The starting design is an antibody Fv, a paired heavy and light variable domain, and the model cannot settle on how it sits against its target, the GOLD domain of human SEC14-like protein 2. All structures and binding effects here are computed by a model, with nothing measured at the bench.

Target sequence: KQQYEHSVQISRGSSHQVEYEILFPGCVLRWQFMSDGADVGFGIFLKTKMGERQRAGEMTEVLPNQRYNSHLVPEDGTLTCSDPGIYVLRFDNTYSFIHAKKVNFTVEV

Starting design: VH: EVQLVQSGAEVKKPGSSVKVSCKASGGTFRNYGFSWVRQAPGQGLEWMGGILPILGTANYAQKFQGRVTITADESTSTAYMELSSLRSEDTAVYYCARGLGLAGSFSFDSWGQGTLVTVSS VL: NFMLTQPHSVSESPGKTVTISCTRSSGSIGDLYVYWYQQRPGSAPTTVIYRDDERPSGVPDRFSGSIDSSSNSASLTISGLKTEDEADYYCQSVDLSLRPYVFGGGTKLTVL

This is the structural model for those sequences.
Amino acid sequence: KQQYEHSVQISRGSSHQVEYEILFPGCVLRWQFMSDGADVGFGIFLKTKMGERQRAGEMTEVLPNQRYNSHLVPEDGTLTCSDPGIYVLRFDNTYSFIHAKKVNFTVEV
Amino acid sequence: EVQLVQSGAEVKKPGSSVKVSCKASGGTFRNYGFSWVRQAPGQGLEWMGGILPILGTANYAQKFQGRVTITADESTSTAYMELSSLRSEDTAVYYCARGLGLAGSFSFDSWGQGTLVTVSS
Amino acid sequence: NFMLTQPHSVSESPGKTVTISCTRSSGSIGDLYVYWYQQRPGSAPTTVIYRDDERPSGVPDRFSGSIDSSSNSASLTISGLKTEDEADYYCQSVDLSLRPYVFGGGTKLTVL
């Protein structure tokens, strides 16, 4: 049984961003997530301005945003952080007209 | 909650070295970055360097490059800072500090009690 | 590479409001997060403001942080001053070049 550290509800047409401060290049982000009932978009970005929330298009794309069938099978992966900065894990539900999404996730370094 | 307990005060002669320890309890040692910040009497805070134990990689402020060595021992959850070629200007309280977040955060959420190092002839 | 400049000291009476500034020398204050620490005499620093304007658990709501792009500065504001607020206050940020942690010079707050 999977125990997830975090849970978020993402409204239809919305997204959720979680920031991770990475000071040391070469760190590996390890992430797992599962969504309830439907797929969810997911991508990883690097902020270009630390003191402001940024939209996906304003950040450097590190892991391309894609939709994942994380309601069927938990999604997991790793990312080696080659640059220091703030990495943003973005759960995307902007394409959904009707359904909110519940996402359970864990991030390790 | 995390507690950082540092080794005791030291009196050193110029030209010698000092090694200060910082034992972390609570939390997962390898998941956090640890830094050393010193404070001379009546002065401000000065970052010396830090380490992320999971990588074993240390980074040093340019001022201290070549004189400071920062290491970590995961088996004992202890970080170390060694400062060599001591001068009277190195008299200070040396703090260890743990970064907030998973991968060596941009700020410090826990601090040790400080270790006074006095360098006198 | 940049510096964070704070006034050396500020003072104010109990019950009043004080603001401590933290000015970035080059580059934009909006390009980084600013953190604030309180240090009472003989004690280690503790965080009072996280990421510009967030309060850690246990920090009274009379402490607040803000950013002013026009003056290129961050500010720590303490309202309803109490004598226990008498301490040194440091701002801090990150320069991701060769010096990742940058502290302001510190401000001694005296409550008279």

Residues are numbered sequentially along each chain, without an antibody numbering scheme. Each candidate is made from, and compared with, the best design so far, called the parent sequence.

## Candidate 1: light D31R

What does reversing a charge in CDR-L1 with light D31R do?

Prediction: The candidate ranks worse than the starting design. A short, negative aspartate becomes a long, positive arginine, but neither version docks reliably, so no contact explains the drop.

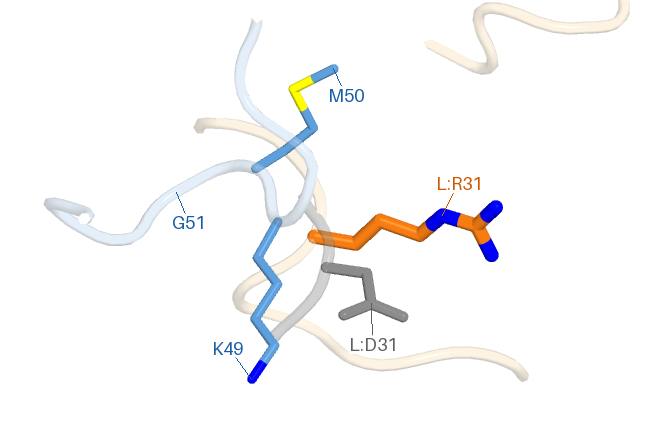
Light D31R near target Lys49, Met50 and Gly51, with the old side chain in gray, the new one in orange and the target's residues in blue. The close-ups each come from a single predicted structure, whose polar contacts are dashed; a bond that most other predictions lack is treated as absent in the text.

## Candidate 2: heavy L55F

How does an aromatic ring in CDR-H2, from heavy L55F, fare?

Prediction: Predicted affinity is lower. Phenylalanine keeps the position hydrophobic but is larger and flatter than leucine. With the placement uncertain before and after, a poor fit is only a guess.

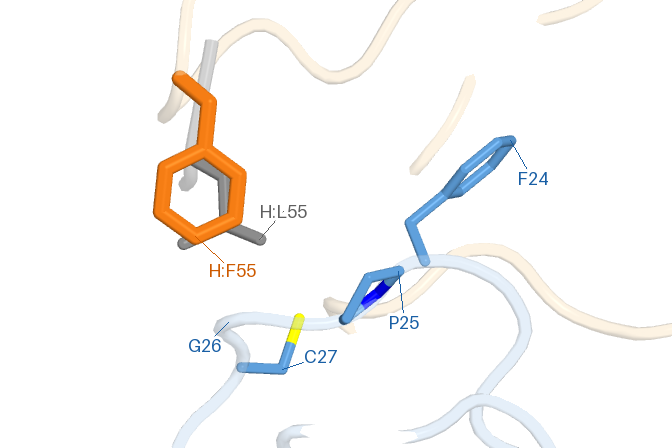
Heavy L55F beside target Phe24, Pro25, Gly26 and Cys27.

## Candidate 3: heavy F106S/light D31R

What happens when both chains change, as in heavy F106S/light D31R?

Prediction: The pair is predicted to diminish binding. CDR-H3 loses an aromatic ring while CDR-L1 takes the arginine tried earlier. The complex remains poorly defined, and this candidate alone cannot divide the blame.

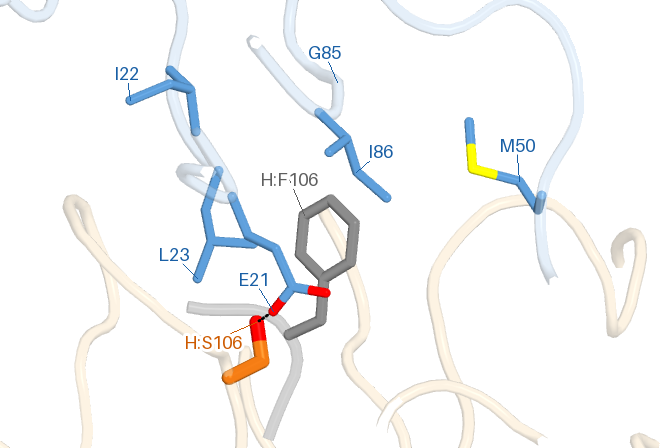
Heavy F106S with target Glu21, Ile22, Leu23, Met50, Gly85 and Ile86.

## Candidate 4: heavy S107G

Does removing a side chain from CDR-H3 with heavy S107G matter?

Prediction: It ranks about the same, and the parent sequence stays. Glycine gives up serine's hydroxyl and frees the backbone, yet the model still finds no convincing way to seat the antibody.

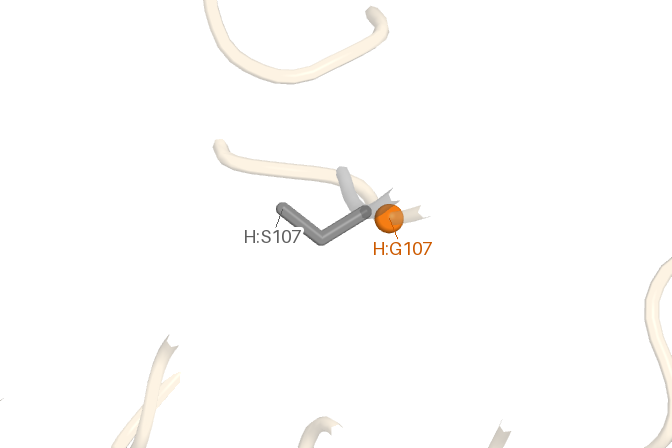
Heavy S107G, with no target residue close enough to draw.

## Candidate 5: heavy F106S

What does heavy F106S do on its own?

Prediction: By the model, this candidate is less likely to bind. Trading a large hydrophobic ring for a small polar group is therefore unfavorable even without the light-chain swap. Heavy Phe106 seems to contribute something, though there are no trustworthy contacts to say what.

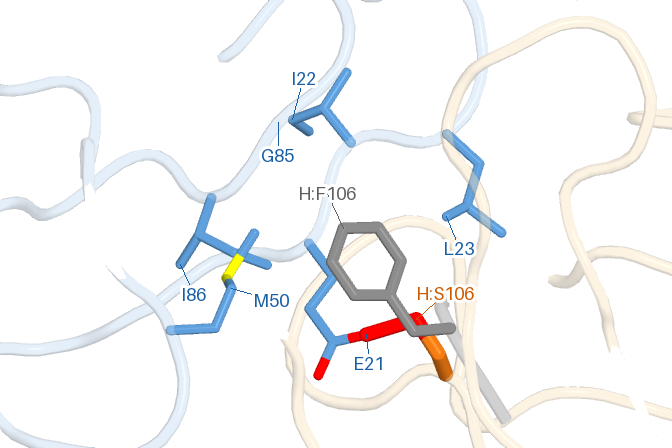
Heavy F106S alongside target Glu21 to Leu23, Met50, Gly85 and Ile86.

## Candidate 6: heavy S107I

How does CDR-H3 respond to the branched, hydrophobic side chain of heavy S107I?

Prediction: This swap ranks worse, leaving the starting design as the parent sequence. Since glycine is tolerated here and isoleucine costs something, the position may prefer small residues. There is no dependable pose to check that against.

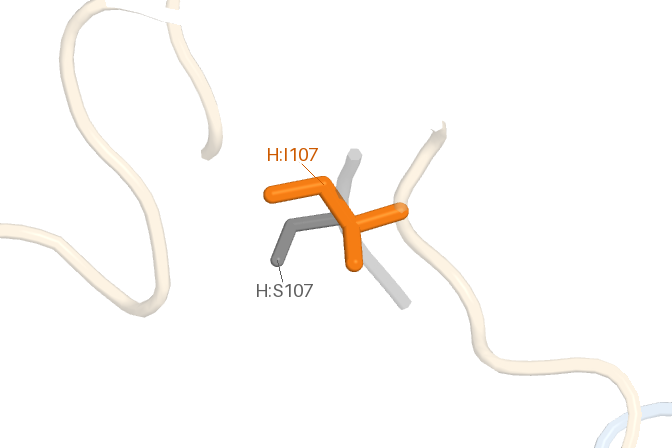
Heavy S107I, with no target residue near enough to appear.

## Candidate 7: heavy S105G/light P100V

What comes of altering both CDR3 loops with heavy S105G/light P100V?

Prediction: The candidate ranks far better, and both swaps enter the parent sequence. The model now places the antibody with confidence. Heavy Gly105 grazes target Glu21 and Leu23, and light Val100 brushes the same leucine.

Such faint contacts hardly explain so large a gain. Glycine allows more backbone shapes, and replacing proline lifts a backbone constraint, so the loops may now be able to bring their other residues against the target. Because the swaps arrive together, neither can claim the credit.

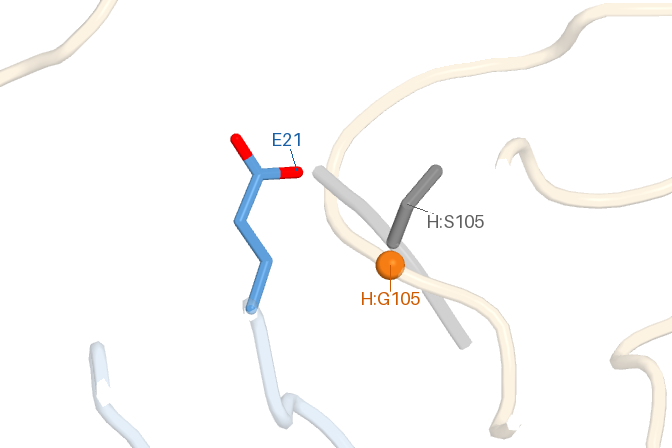
Heavy S105G next to target Glu21.

## Candidate 8: heavy A103G

What about another glycine in CDR-H3, through heavy A103G?

Prediction: Predicted affinity is essentially unchanged, so the swap is not kept. Heavy Ala103 rests against target Cys27 and Val109, whereas glycine only skims them and the stretch from Glu21 to Phe24.

Elsewhere, heavy Asn31 gains a hydrogen bond to the backbone of target Val109, heavy Leu55 meets target Phe24, and light Arg99 meets target Pro84. Heavy Phe106 and light Val94 both lose their packing against target Met50. The gains and losses plausibly cancel.

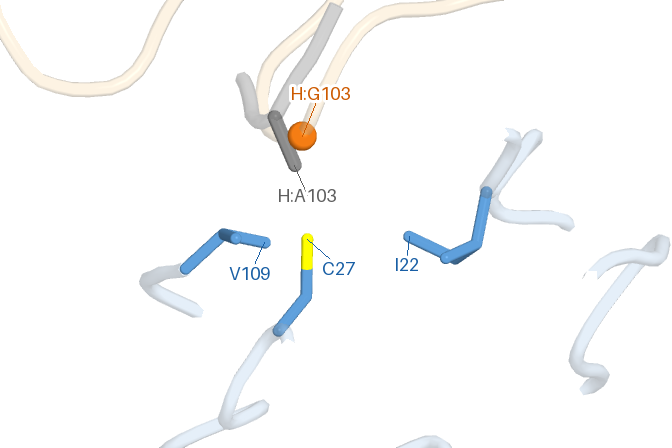
Heavy A103G among target Ile22, Cys27 and Val109.

## Candidate 9: light Y101L

What follows when light Y101L trades a CDR-L3 tyrosine for leucine?

Prediction: The candidate ranks slightly better and becomes the parent sequence. Light Tyr101 lies against target Leu23, which the smaller leucine only just reaches. Heavy Leu55 gains contact with target Phe24, but heavy Ala103 leaves target Cys27, the heavy Phe106 backbone loses its hydrogen bond to target Glu21, and light Arg51 loses its salt bridge to target Glu19.

Covering the hydrophobic Phe24 ring may help, but the contacts do not clearly account for the small gain.

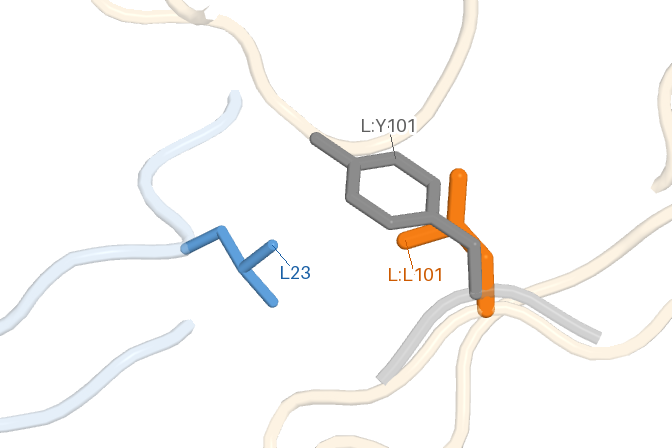
Light Y101L beside target Leu23.

## Candidate 10: heavy G105S/light D31R

How does heavy G105S/light D31R, which restores a serine and revisits the arginine, compare?

Prediction: It ranks about level with the parent sequence, and neither swap is carried forward. Heavy Ser105 sits more snugly than glycine against target Leu23 and Phe24 and forms a backbone-to-backbone hydrogen bond with target Glu21. Where light Asp31 only brushes target Lys49 and Met50, light Arg31 and Leu32 both bond to Met50, backbone to backbone. Among the offsetting changes, heavy Phe106 loses target Ile22 and Met50, and heavy Asn59 loses target Phe24.

In this setting, then, docking does not require glycine at heavy 105. That hints at a role for light P100V in the earlier jump, without isolating it.

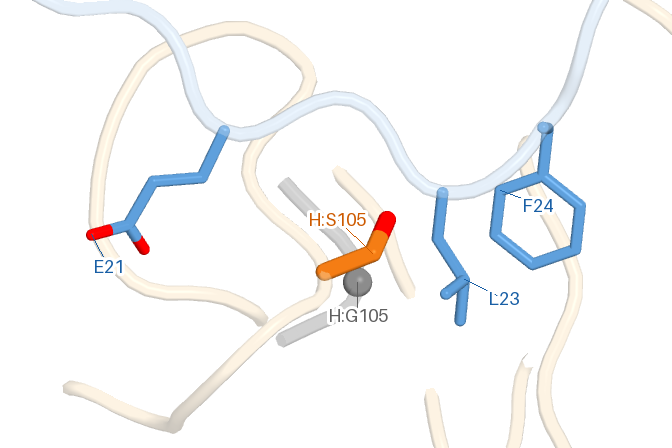
Heavy G105S with target Glu21, Leu23 and Phe24.

## Candidate 11: heavy A103T

What does heavy A103T do by adding a branch and a hydroxyl to CDR-H3?

Prediction: The swap is predicted to diminish binding and is dropped. Alanine makes only glancing contacts in this parent sequence, while threonine presses against target Tyr20, Ile22 and Val109 and hydrogen-bonds to the Glu21 backbone. Polar contacts appear elsewhere too, including the salt bridge from light Arg51 to target Glu19.

However, CDR-H2 loses ground: heavy Ile54 comes off target Val109, and heavy Leu55 and Asn59 come off target Phe24. The extra bulk may improve its own fit at the expense of a neighboring loop's hydrophobic contacts.

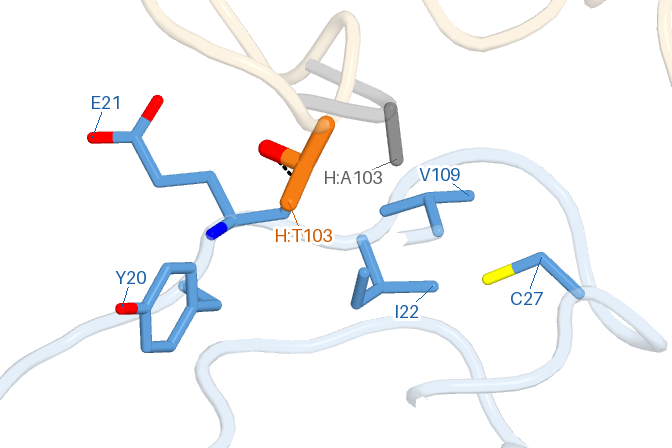
Heavy A103T among target Tyr20, Glu21, Ile22, Cys27 and Val109.

## Candidate 12: light Y33K

What if light Y33K replaces a CDR-L1 ring with a positive charge?

Prediction: Predicted affinity is far lower, so the tyrosine stays. Light Tyr33 hydrogen-bonds to target Glu19 and Lys47 while nestling against Met50, Gly51 and Ile86. With lysine, the model can no longer place the antibody reliably.

Tyrosine's hydroxyl can both donate and accept hydrogen bonds, which suits a site with an acidic and a basic partner. Lysine might pair with target Glu19, but it would probably repel Lys47, and it has no ring to cover the nonpolar surface.

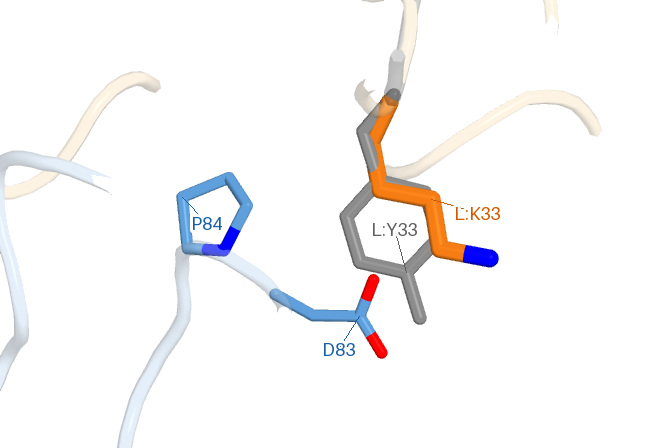
Light Y33K near target Asp83 and Pro84, with the old binder laid onto the new pose.

## Candidate 13: light L32M

How does an unbranched side chain in CDR-L1, from light L32M, fare?

Prediction: This swap is predicted to boost binding and joins the parent sequence. Light Leu32 only grazes target Met50 and Gly51, whereas methionine settles against Met50. Heavy Phe106 and light Tyr33 give up their own packing on that residue. The longer, more flexible side chain probably reaches this target loop more comfortably while keeping the contact hydrophobic.

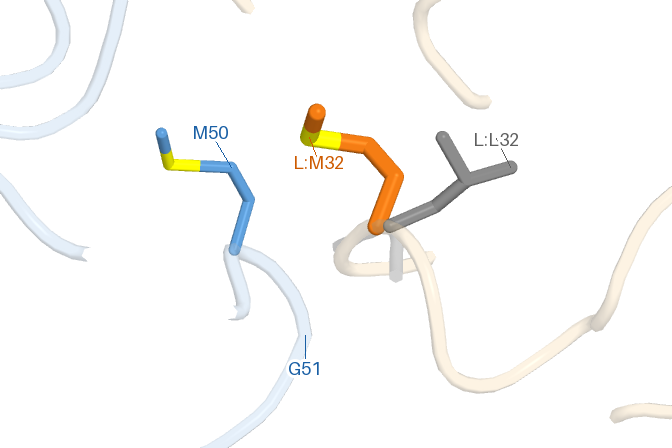
Light L32M beside target Met50 and Gly51.

## Candidate 14: heavy I54L

Does moving a side-chain branch in CDR-H2 with heavy I54L make a difference?

Prediction: The model finds it about as likely to bind, and the parent sequence stands. Both isomers lie against target Val109. Light Arg51 gains a hydrogen bond to the backbone of target Glu19, while heavy Leu102 loses its packing along target Val107, Glu108 and Val109. Either shape appears adequate here.

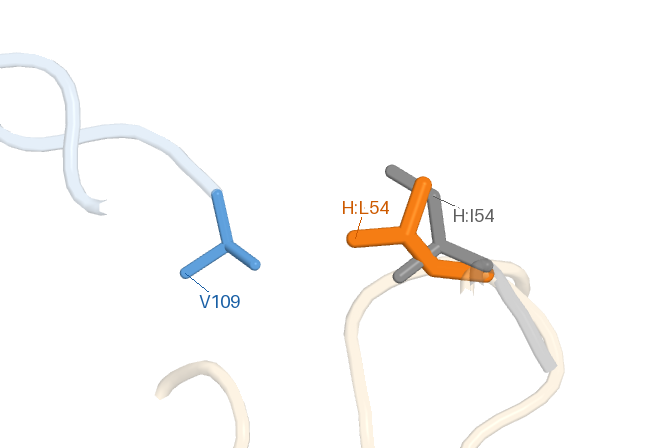
Heavy I54L next to target Val109.

## The resulting design

The best design overall is candidate 13, which carries heavy S105G and light L32M/P100V/Y101L. It ranks far better than the start and has a confidently modelled interface.

Final design: VH: EVQLVQSGAEVKKPGSSVKVSCKASGGTFRNYGFSWVRQAPGQGLEWMGGILPILGTANYAQKFQGRVTITADESTSTAYMELSSLRSEDTAVYYCARGLGLAGGFSFDSWGQGTLVTVSS VL: NFMLTQPHSVSESPGKTVTISCTRSSGSIGDMYVYWYQQRPGSAPTTVIYRDDERPSGVPDRFSGSIDSSSNSASLTISGLKTEDEADYYCQSVDLSLRVLVFGGGTKLTVL

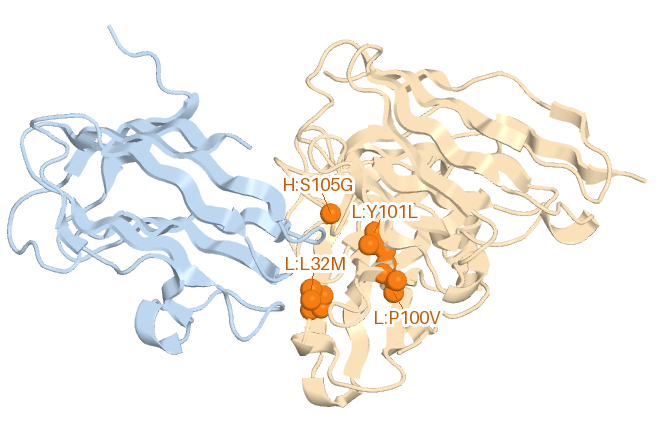
The whole final complex, with the target in pale blue, the binder in pale orange and the side chains that differ from the start as orange spheres.

## What this target wants

The predictions favor broad hydrophobic coverage from the heavy chain. An aromatic ring at heavy Phe106 spans target Glu21 to Leu23, Gly85 and Ile86. Aliphatic side chains serve nearby: heavy Leu52 and Leu55 cover target Phe24, while heavy Ile54 and Leu102 meet target Val109.

On the light chain, they favor Tyr33 bridging target Glu19 and Lys47, and a flexible, nonpolar Met32 against target Met50. In the modelled complex, light Tyr35 and Arg51 give target Glu21 a hydrogen bond and a countercharge, and light Leu96 and Arg99 lie against target Pro84, though none of these positions is tested by a swap.

In the CDR3 loops, the predictions favor small residues at heavy 103, 105 and 107, and slightly prefer leucine to tyrosine at light 101. Valine in place of proline at light 100 is favored as introduced, together with heavy Gly105. They argue against lysine at light 33, serine at heavy 106 and added bulk at heavy 55, 103 or 107, although only the swaps at light 33 and heavy 103 are judged against a well-defined complex.